How can one small protein fit a surface where charged side chains, many of them lysines, lie among nonpolar patches and exposed backbone? This site on phosphoserine phosphatase from Betaproteobacteria poses that problem for a 70-residue minibinder.

Target sequence: MKLLVQSSHSFQSHLEEISKILGQAIASQYQLINDNAAIYEIEEDLPKDLKNQLHLKHIDFAILDHYKALNEFSLCVMDMDSTLISIECIDEIADMCGKKEDVALITKSAMNGDIDFSQSLIKRVSLLEGLGEEMLFRVIQERLKFNEGTQAWIEACRKNNITTVLVSGGFDYFADHVKNKLGIDVAISNQLEIKDKKLTGKVLGRIVNDEVKAQTVREFKAKLHIDQSKTIVIGDGANDLKMLAEAEYSIAYHAKPIVQEKSRFKFNHSDFNGVLNLFKI

Starting binder: MFEPIKGMNKKDQLKYLIELRRELVEKGDISLLKMEMLDDKIYELIIELGLFEYGDRMDEIIDDAEKKLQ

A model of the two together, with the target as the first chain:
Amino acid sequence: MKLLVQSSHSFQSHLEEISKILGQAIASQYQLINDNAAIYEIEEDLPKDLKNQLHLKHIDFAILDHYKALNEFSLCVMDMDSTLISIECIDEIADMCGKKEDVALITKSAMNGDIDFSQSLIKRVSLLEGLGEEMLFRVIQERLKFNEGTQAWIEACRKNNITTVLVSGGFDYFADHVKNKLGIDVAISNQLEIKDKKLTGKVLGRIVNDEVKAQTVREFKAKLHIDQSKTIVIGDGANDLKMLAEAEYSIAYHAKPIVQEKSRFKFNHSDFNGVLNLFKI
Amino acid sequence: MFEPIKGMNKKDQLKYLIELRRELVEKGDISLLKMEMLDDKIYELIIELGLFEYGDRMDEIIDDAEKKLQ
């Protein structure tokens, strides 16, 4: 087995500390991947106490049977909000328009079981009726930030002939922007109706929920004639759980506890450069 | 579900929410959104109170935090 260890700081500045944590009970030989990451040879999974010490030092780790090359994969499907970008776009729109508390009430209603997720989305979008399209552009300019390393990740996928797909329960206005900016092959999201440069308060067509996300992964696996062994899925929220289950390389990216529990890999401290380090380049 | 913890200190908030979680899981009457929000708040409190111990499952993390509360 191999242990990938990643630091949010330069690995050289942490090498002694990481070596002390791993100790003589773990194989002492390692290979540097770069300034932030190393691979150790290990015989068994880490004891819980060592995992805890790594976490407290803001060190991510992964246990690998094999250190696979990125070119062994063919498909990468990713969530957008809180995964590729650092924000939840509908929350930022609501905040800019003074509707944040109204959106929170609708979320509370869904939490209480009064309405489902699709009904919640429809209600939240209806609050935006009449809003000028320029407010969406302002969210992109003022609020939207790509998580560090996303461009490098997508470029590495392209260089290795990996089909990249963005699947979002958010809106096409933002999903198309993110797709074009990062060079992602396909974006699938909810269609936000805009007429005369204003939001109509309506979502068009099929609602992209957790089932649609998972079905999208299955459809691309079929289209590419691959199975889960050549598939990477990255997400952060409970709405990603079904699509994460469609991939052998399921990655929880700064994710909710339930998503971390159900994913093969988790990153709590590293960025997308850390995701790239999961793979031999 | 967070109205009842208003005004509680963090320790009492955590104890209340852990009991709520067990009740909802036992009844089997919990939506995925409700579980996610509840677990997120419990996790936040565990971290803030310095009770966190690494675990692969949320129930494992909760059990360890409760032992430290005693």
């Amino acid at each position: 087995m191999k242990l990938l260890v990643q630091s949010s700081h330069s690995f050289q500045s942490h090498l002694e500390e990481i070596s002390k944590i791993l100790g003589q009970a773990i194989a002492s030989q390692y290979q540097l991947i770069n300034d932030n990451a190393a691979i150790y040879e290990i015989e068994e999974d880490l004891p819980k106490d060592l995992k805890n010490q790594l976490h407290l030092k803001h060190i991510d780790f992964a246990i690998l049977d094999h250190y696979k090359a990125l070119n062994e994969f063919s498909l990468c499907v990713m969530d957008m909000d809180s995964t590729l970008i650092s924000i939840e776009c509908i929350d930022e729109i609501a905040d800019m328009c003074g509707k944040k508390e109204d959106v929170a009430l609708i979320t509370k209603s869904a939490m209480n079981g009064d309405i489902d997720f699709s009904q919640s989305l429809i209600k939240r979008v209806s609050l935006l009726e009449g809003l000028g399209e320029e407010m969406l552009f302002r969210v992109i300019q003022e609020r939207l930030k790509f998580n560090e390393g996303t461009q490098a990740w997508i470029e590495a996928c392209r260089k290795n002939n990996i089909t990249t797909v963005l699947v979002s329960g958010g809106f096409d206005y933002f999903a198309d922007h993110v797709k074009n900016k990062l060079g992602i092959d396909v974006a699938i999201s909810n269609q936000l109706e805009i007429k005369d440069k204003k939001l109509t308060g309506k979502v068009l067509g099929r609602i992209v929920n957790d089932e649609v996300k998972a079905q999208t992964v299955r459809e691309f696996k079929a289209k590419l004639h691959i199975d889960q062994s050549k598939t990477i899925v990255i997400g952060d929220g409970a709405n990603d759980l079904k699509m994460l289950a469609e991939a052998e390389y399921s990655i929880a990216y700064h994710a909710k506890p339930i998503v971390q529990e159900k994913s093969r890999f988790k990153f709590n401290h590293s960025d997308f450069n850390g995701v790239l380090n999961l793979f031999k380049i | 579900m967070f109205e009842p913890i208003k005004g509680m200190n963090k320790k009492d908030q955590l104890k209340y929410l852990i009991e709520l979680r067990r009740e909802l899981v036992e009844k089997g009457d919990i939506s995925l959104l409700k579980m996610e929000m509840l677990d997120d708040k419990i996790y936040e409190l565990i971290i803030e109170l310095g009770l966190f111990e690494y675990g692969d499952r949320m129930d494992e993390i909760i059990d360890d935090a409760e032992k430290k509360l005693q």

All structures and outcomes here come from computational prediction, with no assay behind them. Each variant is compared with its parent, the best design so far, and every change is in the binder.

## Variant 1

Problem: E36 hydrogen-bonds to the backbone of target A238, D39 grazes target P257, and F52 rests on target H55. Y54 nestles among target K51, N52, F61 and K266. What follows from E36H, D39F, F52N and Y54Q?

Solution: The variant greatly underperforms in silico and is dropped. No reliable binding pose emerges. Losing aromatic packing and hydrogen bonds together is a plausible cause, but no single change can be blamed.

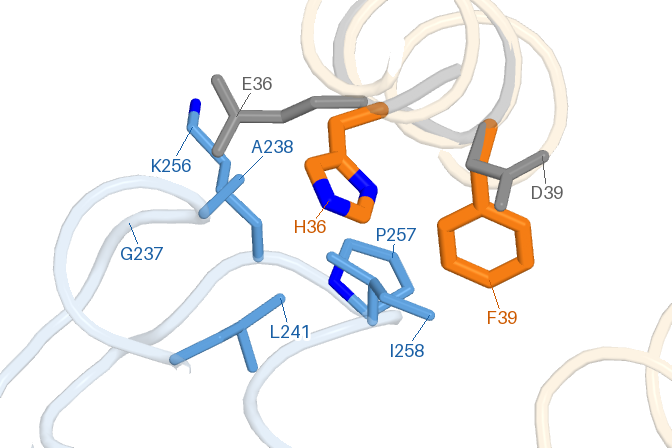
E36H and D39F are laid onto the parent's pose near target A238, K256 and P257, with old side chains gray, new ones orange and target residues blue. Each close-up shows one of several predicted models, with close polar atoms joined by dashes; the discussion ignores those that don't recur across predictions.

## Variant 2

Problem: In the binder's second helix, K34 brushes target M111 and M37 lies against it. How do K34Q and M37F fare?

Solution: The pair is computed to be favorable and is carried forward. Q34 hydrogen-bonds to the backbone of target M111 and N112 and meets G113, while F37 covers target T107, A110 and M111. The amide probably suits the exposed backbone and the broad ring the nonpolar patch, though their contributions are not separated.

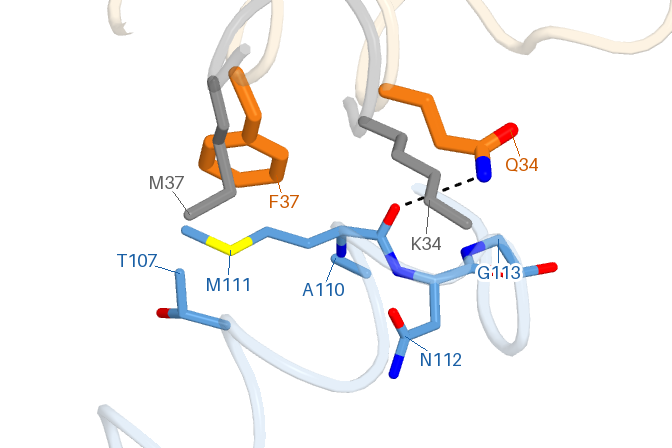
K34Q and M37F are shown beside target T107, A110, M111, N112 and G113.

## Variant 3

Problem: L32 contacts target L241, E36 target A238 and K256, F52 target H55, and E53 target K48. What do L32M, E36D, F52M and E53D do?

Solution: They are computed to be strongly unfavorable, so the parent stays. The binder can no longer be placed with confidence. Aspartate at 36 may be too short to reach the target backbone, and methionine at 52 may be a poor substitute for a ring.

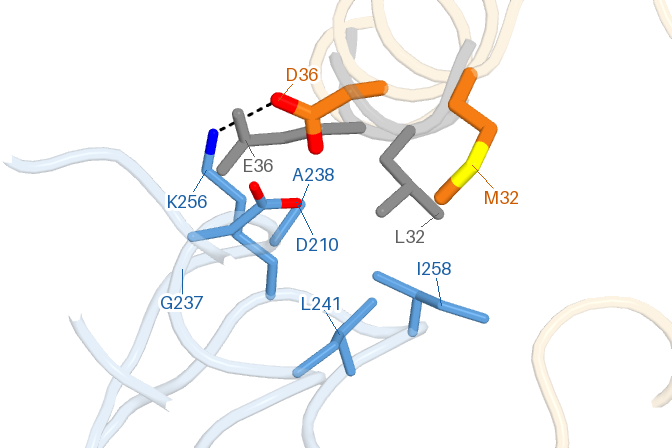
E36D and L32M are shown near target A238, L241 and K256.

## Variant 4

Problem: D40, in the second helix, forms a salt bridge with target K256. What is the effect of D40T?

Solution: This variant outperforms its parent in silico and replaces it. T40 only skims target K256 and P257, so the contacts do not explain the gain. Perhaps the salt bridge does not repay the cost of stripping water from its charges.

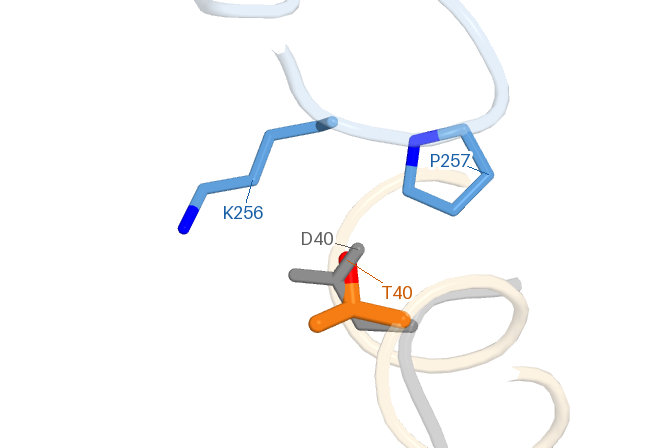
D40T is shown with target K256 and P257.

## Variant 5

Problem: Q34 hydrogen-bonds to the backbone of target M111 and N112, and loop residue R57 leans on target E261. How do Q34W and R57H compare?

Solution: They underperform in silico and are set aside. H57 gains a hydrogen bond to target E261. W34 still touches target M111 but loses the backbone bonds, and binder M1 and F2 lose contact with that methionine. The bulky indole probably cannot do the amide's job.

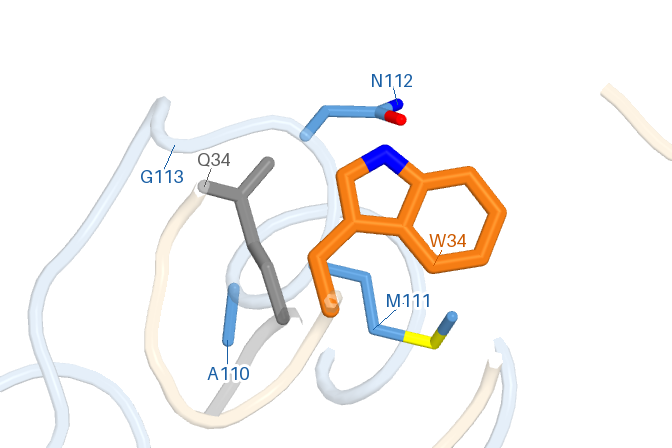
Q34W is shown beside target M111, N112 and G113.

## Variant 6

Problem: G55, in the loop after the second helix, has only glancing contact with target K266. What happens with G55S?

Solution: The change is computed to be roughly neutral, and the parent stands. S55 just reaches target K48 and K266. Binder D56 gains a salt bridge to target K266 while R57 leaves target E261, shifts that may cancel.

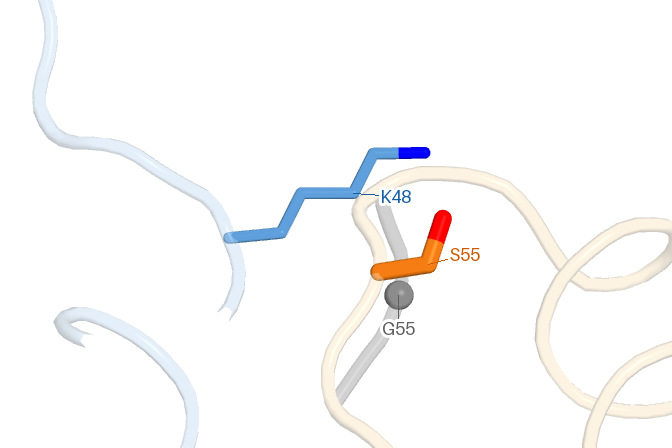
G55S is shown near target K48.

## Variant 7

Problem: L32 sits against target L241, T40 skims target K256 and P257, E53 grazes target K48 and N52, and A65 has no steady partner. What comes of L32D, T40D, E53A and A65V?

Solution: The set is computed to be unfavorable and is not kept. D40 restores the salt bridge to target K256, D32 still meets target L241, and A53 and V65 touch little or nothing. Binder E60 loses its bridge to target K48. Undoing D40T, which helps on its own, likely accounts for some of the decline.

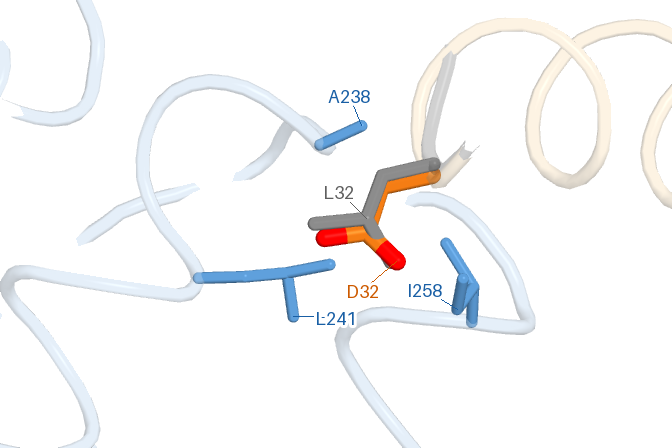
L32D is shown with target A238, L241 and I258.

## Variant 8

Problem: L33 fits against target A110 and F117, and R57 against target E261. How do L33A and R57N perform?

Solution: In silico they underperform, leaving the parent in place. N57 keeps the contact with target E261, but A33 meets target M111 in place of A110 and F117. Alanine is probably too small to span that hydrophobic patch.

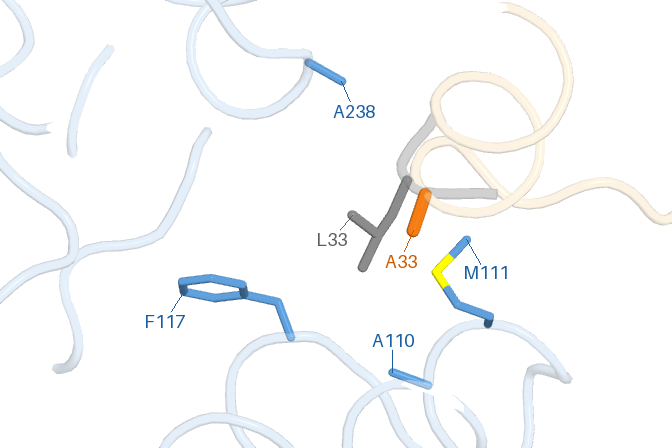
L33A is shown near target A110, M111 and F117.

## Variant 9

Problem: M35 rests on target I258, and D56 forms a salt bridge with target K51. What do M35W and D56S bring?

Solution: The result is computed to be strongly unfavorable, and neither change is kept. W35 still meets target I258, but S56 loses the bridge. Binder L32 parts from target L241 and L33 from target F117, while Y54 loses its hydrogen bond to target K266. The missing charge, the added bulk or both may unsettle the interface.

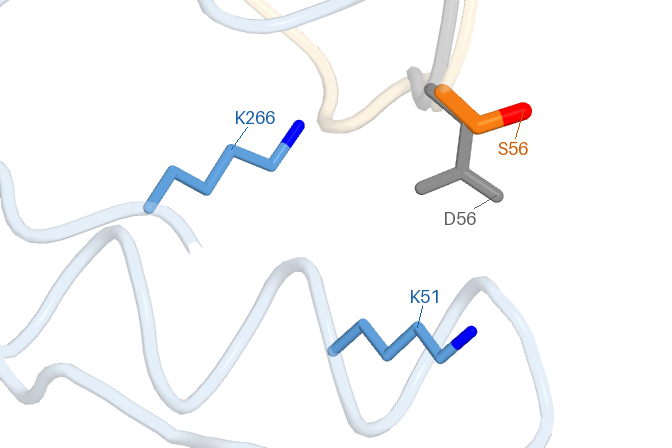
D56S is shown with target K51 and K266.

## Variant 10

Problem: D29 has no steady partner, L32 contacts target L241, E53 grazes target K48 and N52, and G55 brushes target K266. What follows from D29N, L32D, E53D and G55S?

Solution: The variant outperforms in silico and becomes the parent. D53 hydrogen-bonds to target N52, and binder D56 adds a salt bridge to target K266. N29 and S55 make little or no contact, while D32 stays on target L241, near the like charge of target D210. Better polar pairing along the loop may outweigh that repulsion, but no change earns sole credit, and G55S alone is neutral.

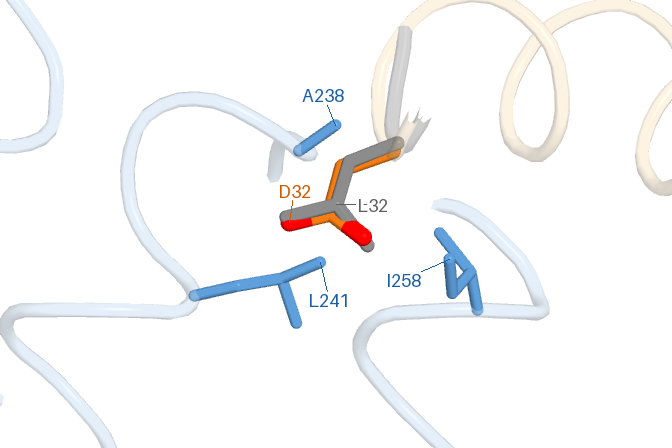
L32D is shown near target A238, L241 and I258.

## Variant 11

Problem: F37 covers target T107, A110 and M111, and D53 hydrogen-bonds to target N52. How do F37G and D53E fare?

Solution: Together they are computed to be unfavorable, so the parent remains. G37 scarcely reaches target M111, E53 loses the hydrogen bond, and binder M1, F2 and E3 all lose contacts. Glycine removes the ring and tends to destabilize helices, while glutamate may be too long for its site.

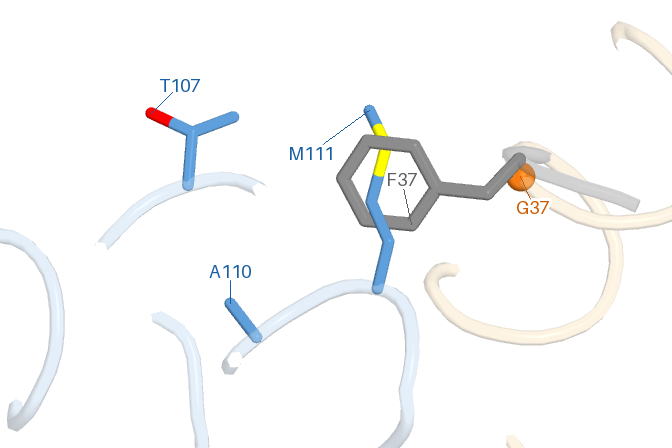
F37G is shown beside target T107, A110 and M111.

## Variant 12

Problem: Loop residue F52 lies against target H55. What does F52T do alone?

Solution: It underperforms by a wide margin in silico and is discarded. T52 finds no steady partner, and hydrogen bonds from binder Y54 to target K266 and from the M58 backbone to target E261 disappear. The ring probably anchors the loop, consistent with the results of variants containing F52N and F52M.

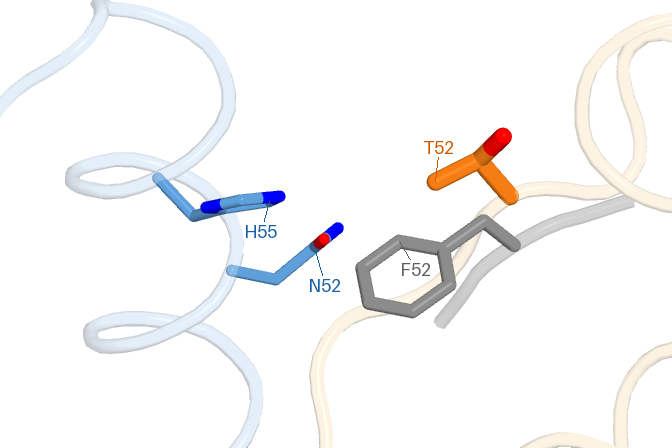
F52T is shown with target N52 and H55.

## Variant 13

Problem: E3 forms a salt bridge with target K108, as D56 does with target K51 and K266. What is the effect of E3R and D56L?

Solution: The pair is computed to be strongly unfavorable and is dropped. The prediction yields no trustworthy pose. Arginine would put a positive charge near a lysine, and leucine cannot form salt bridges, so lost charge complementarity is the likely cause.

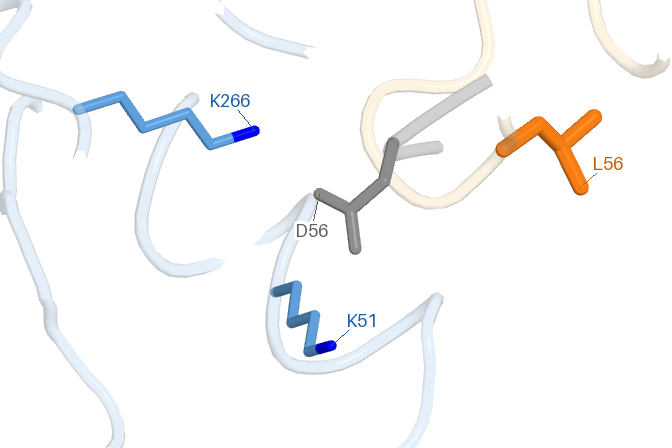
D56L is shown near target K51 and K266.

## Variant 14

Problem: E3, near the binder's N-terminus, pairs with target K108. How does E3I compare?

Solution: It underperforms in silico, and glutamate stays. I3 makes no lasting contact, binder M1 leaves target M111, and L33 leaves target A110 and F117. The salt bridge may help hold this nonpolar packing in position.

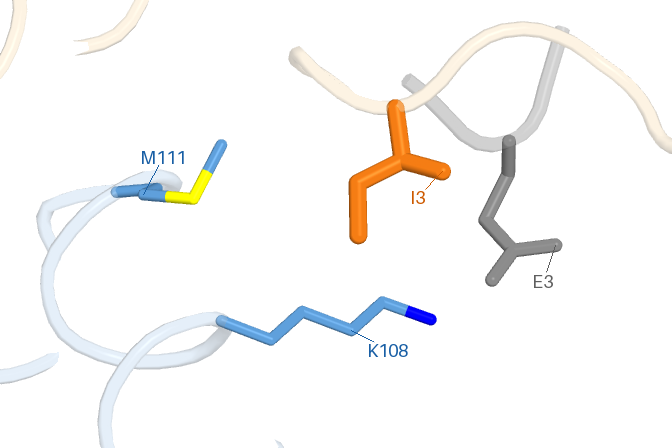
E3I is shown beside target K108 and M111.

## Variant 15

Problem: D32 touches target L241 and lies close to the negative charge of target D210. What happens with D32I?

Solution: The variant performs about the same in silico and is not adopted. I32 contacts target F117, L241 and I258, but binder L33 leaves target A110 and D56 loses its bridge to target K51. Those losses may offset the added packing and the relief of repulsion.

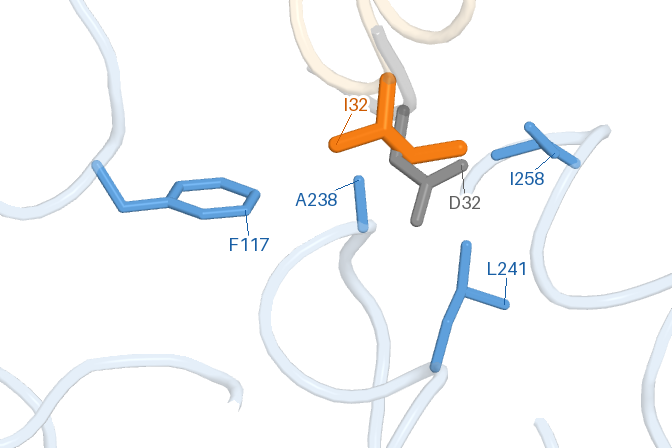
D32I is shown with target F117, L241 and I258.

## Variant 16

Problem: P4 has no steady partner, L33 meets target A110 and F117, Y43 rests on target P257, and the M58 backbone hydrogen-bonds to target E261. What comes of P4A, L33E, Y43I and M58A?

Solution: These changes are computed to be strongly unfavorable, and none is kept. No dependable pose is found. Placing a charge on the hydrophobic patch under position 33 is a plausible cause, though the other changes may contribute.

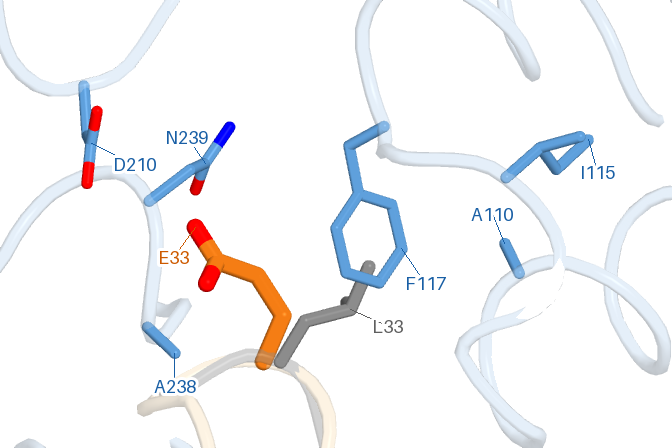
L33E is shown near target A110, F117 and D210.

## The resulting design

The best design is variant 10, which greatly outperforms the start in silico and has a confidently predicted interface. It carries D29N, L32D, K34Q, M37F, D40T, E53D and G55S.

Final binder: MFEPIKGMNKKDQLKYLIELRRELVEKGNISDLQMEFLDTKIYELIIELGLFDYSDRMDEIIDDAEKKLQ

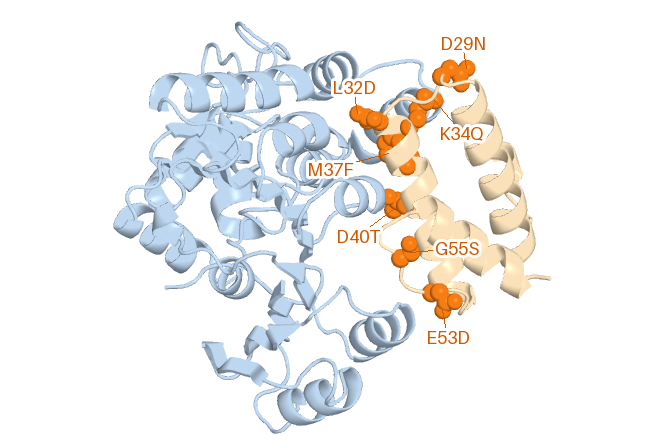
The whole final complex is shown with the target pale blue, the binder pale orange and side chains that differ from the start as orange spheres.

## What this target wants

In the binder's second helix, the predictions favor large nonpolar side chains, L33 against target A110 and F117 and F37 against target T107, A110 and M111. Beside them, Q34 and E36 supply polar groups that reach the target backbone. Threonine is preferred to aspartate at 40, while position 32 accepts aspartate or isoleucine.

In the binder's loops, the predictions favor an aromatic ring at 52 against target H55, and acids facing target lysines, E3 for K108 and D56 for K51 and K266. Binder D53 and Y54 add hydrogen bonds and packing around target N52.

The preferences at positions 3, 40 and 52 rest on single changes and are the firmest, while the other favored residues are inferred from grouped changes. The predictions argue against shrinking the nonpolar anchors, charging position 33, trading the amide at 34 for bulk, or removing the acids at 3 and 56.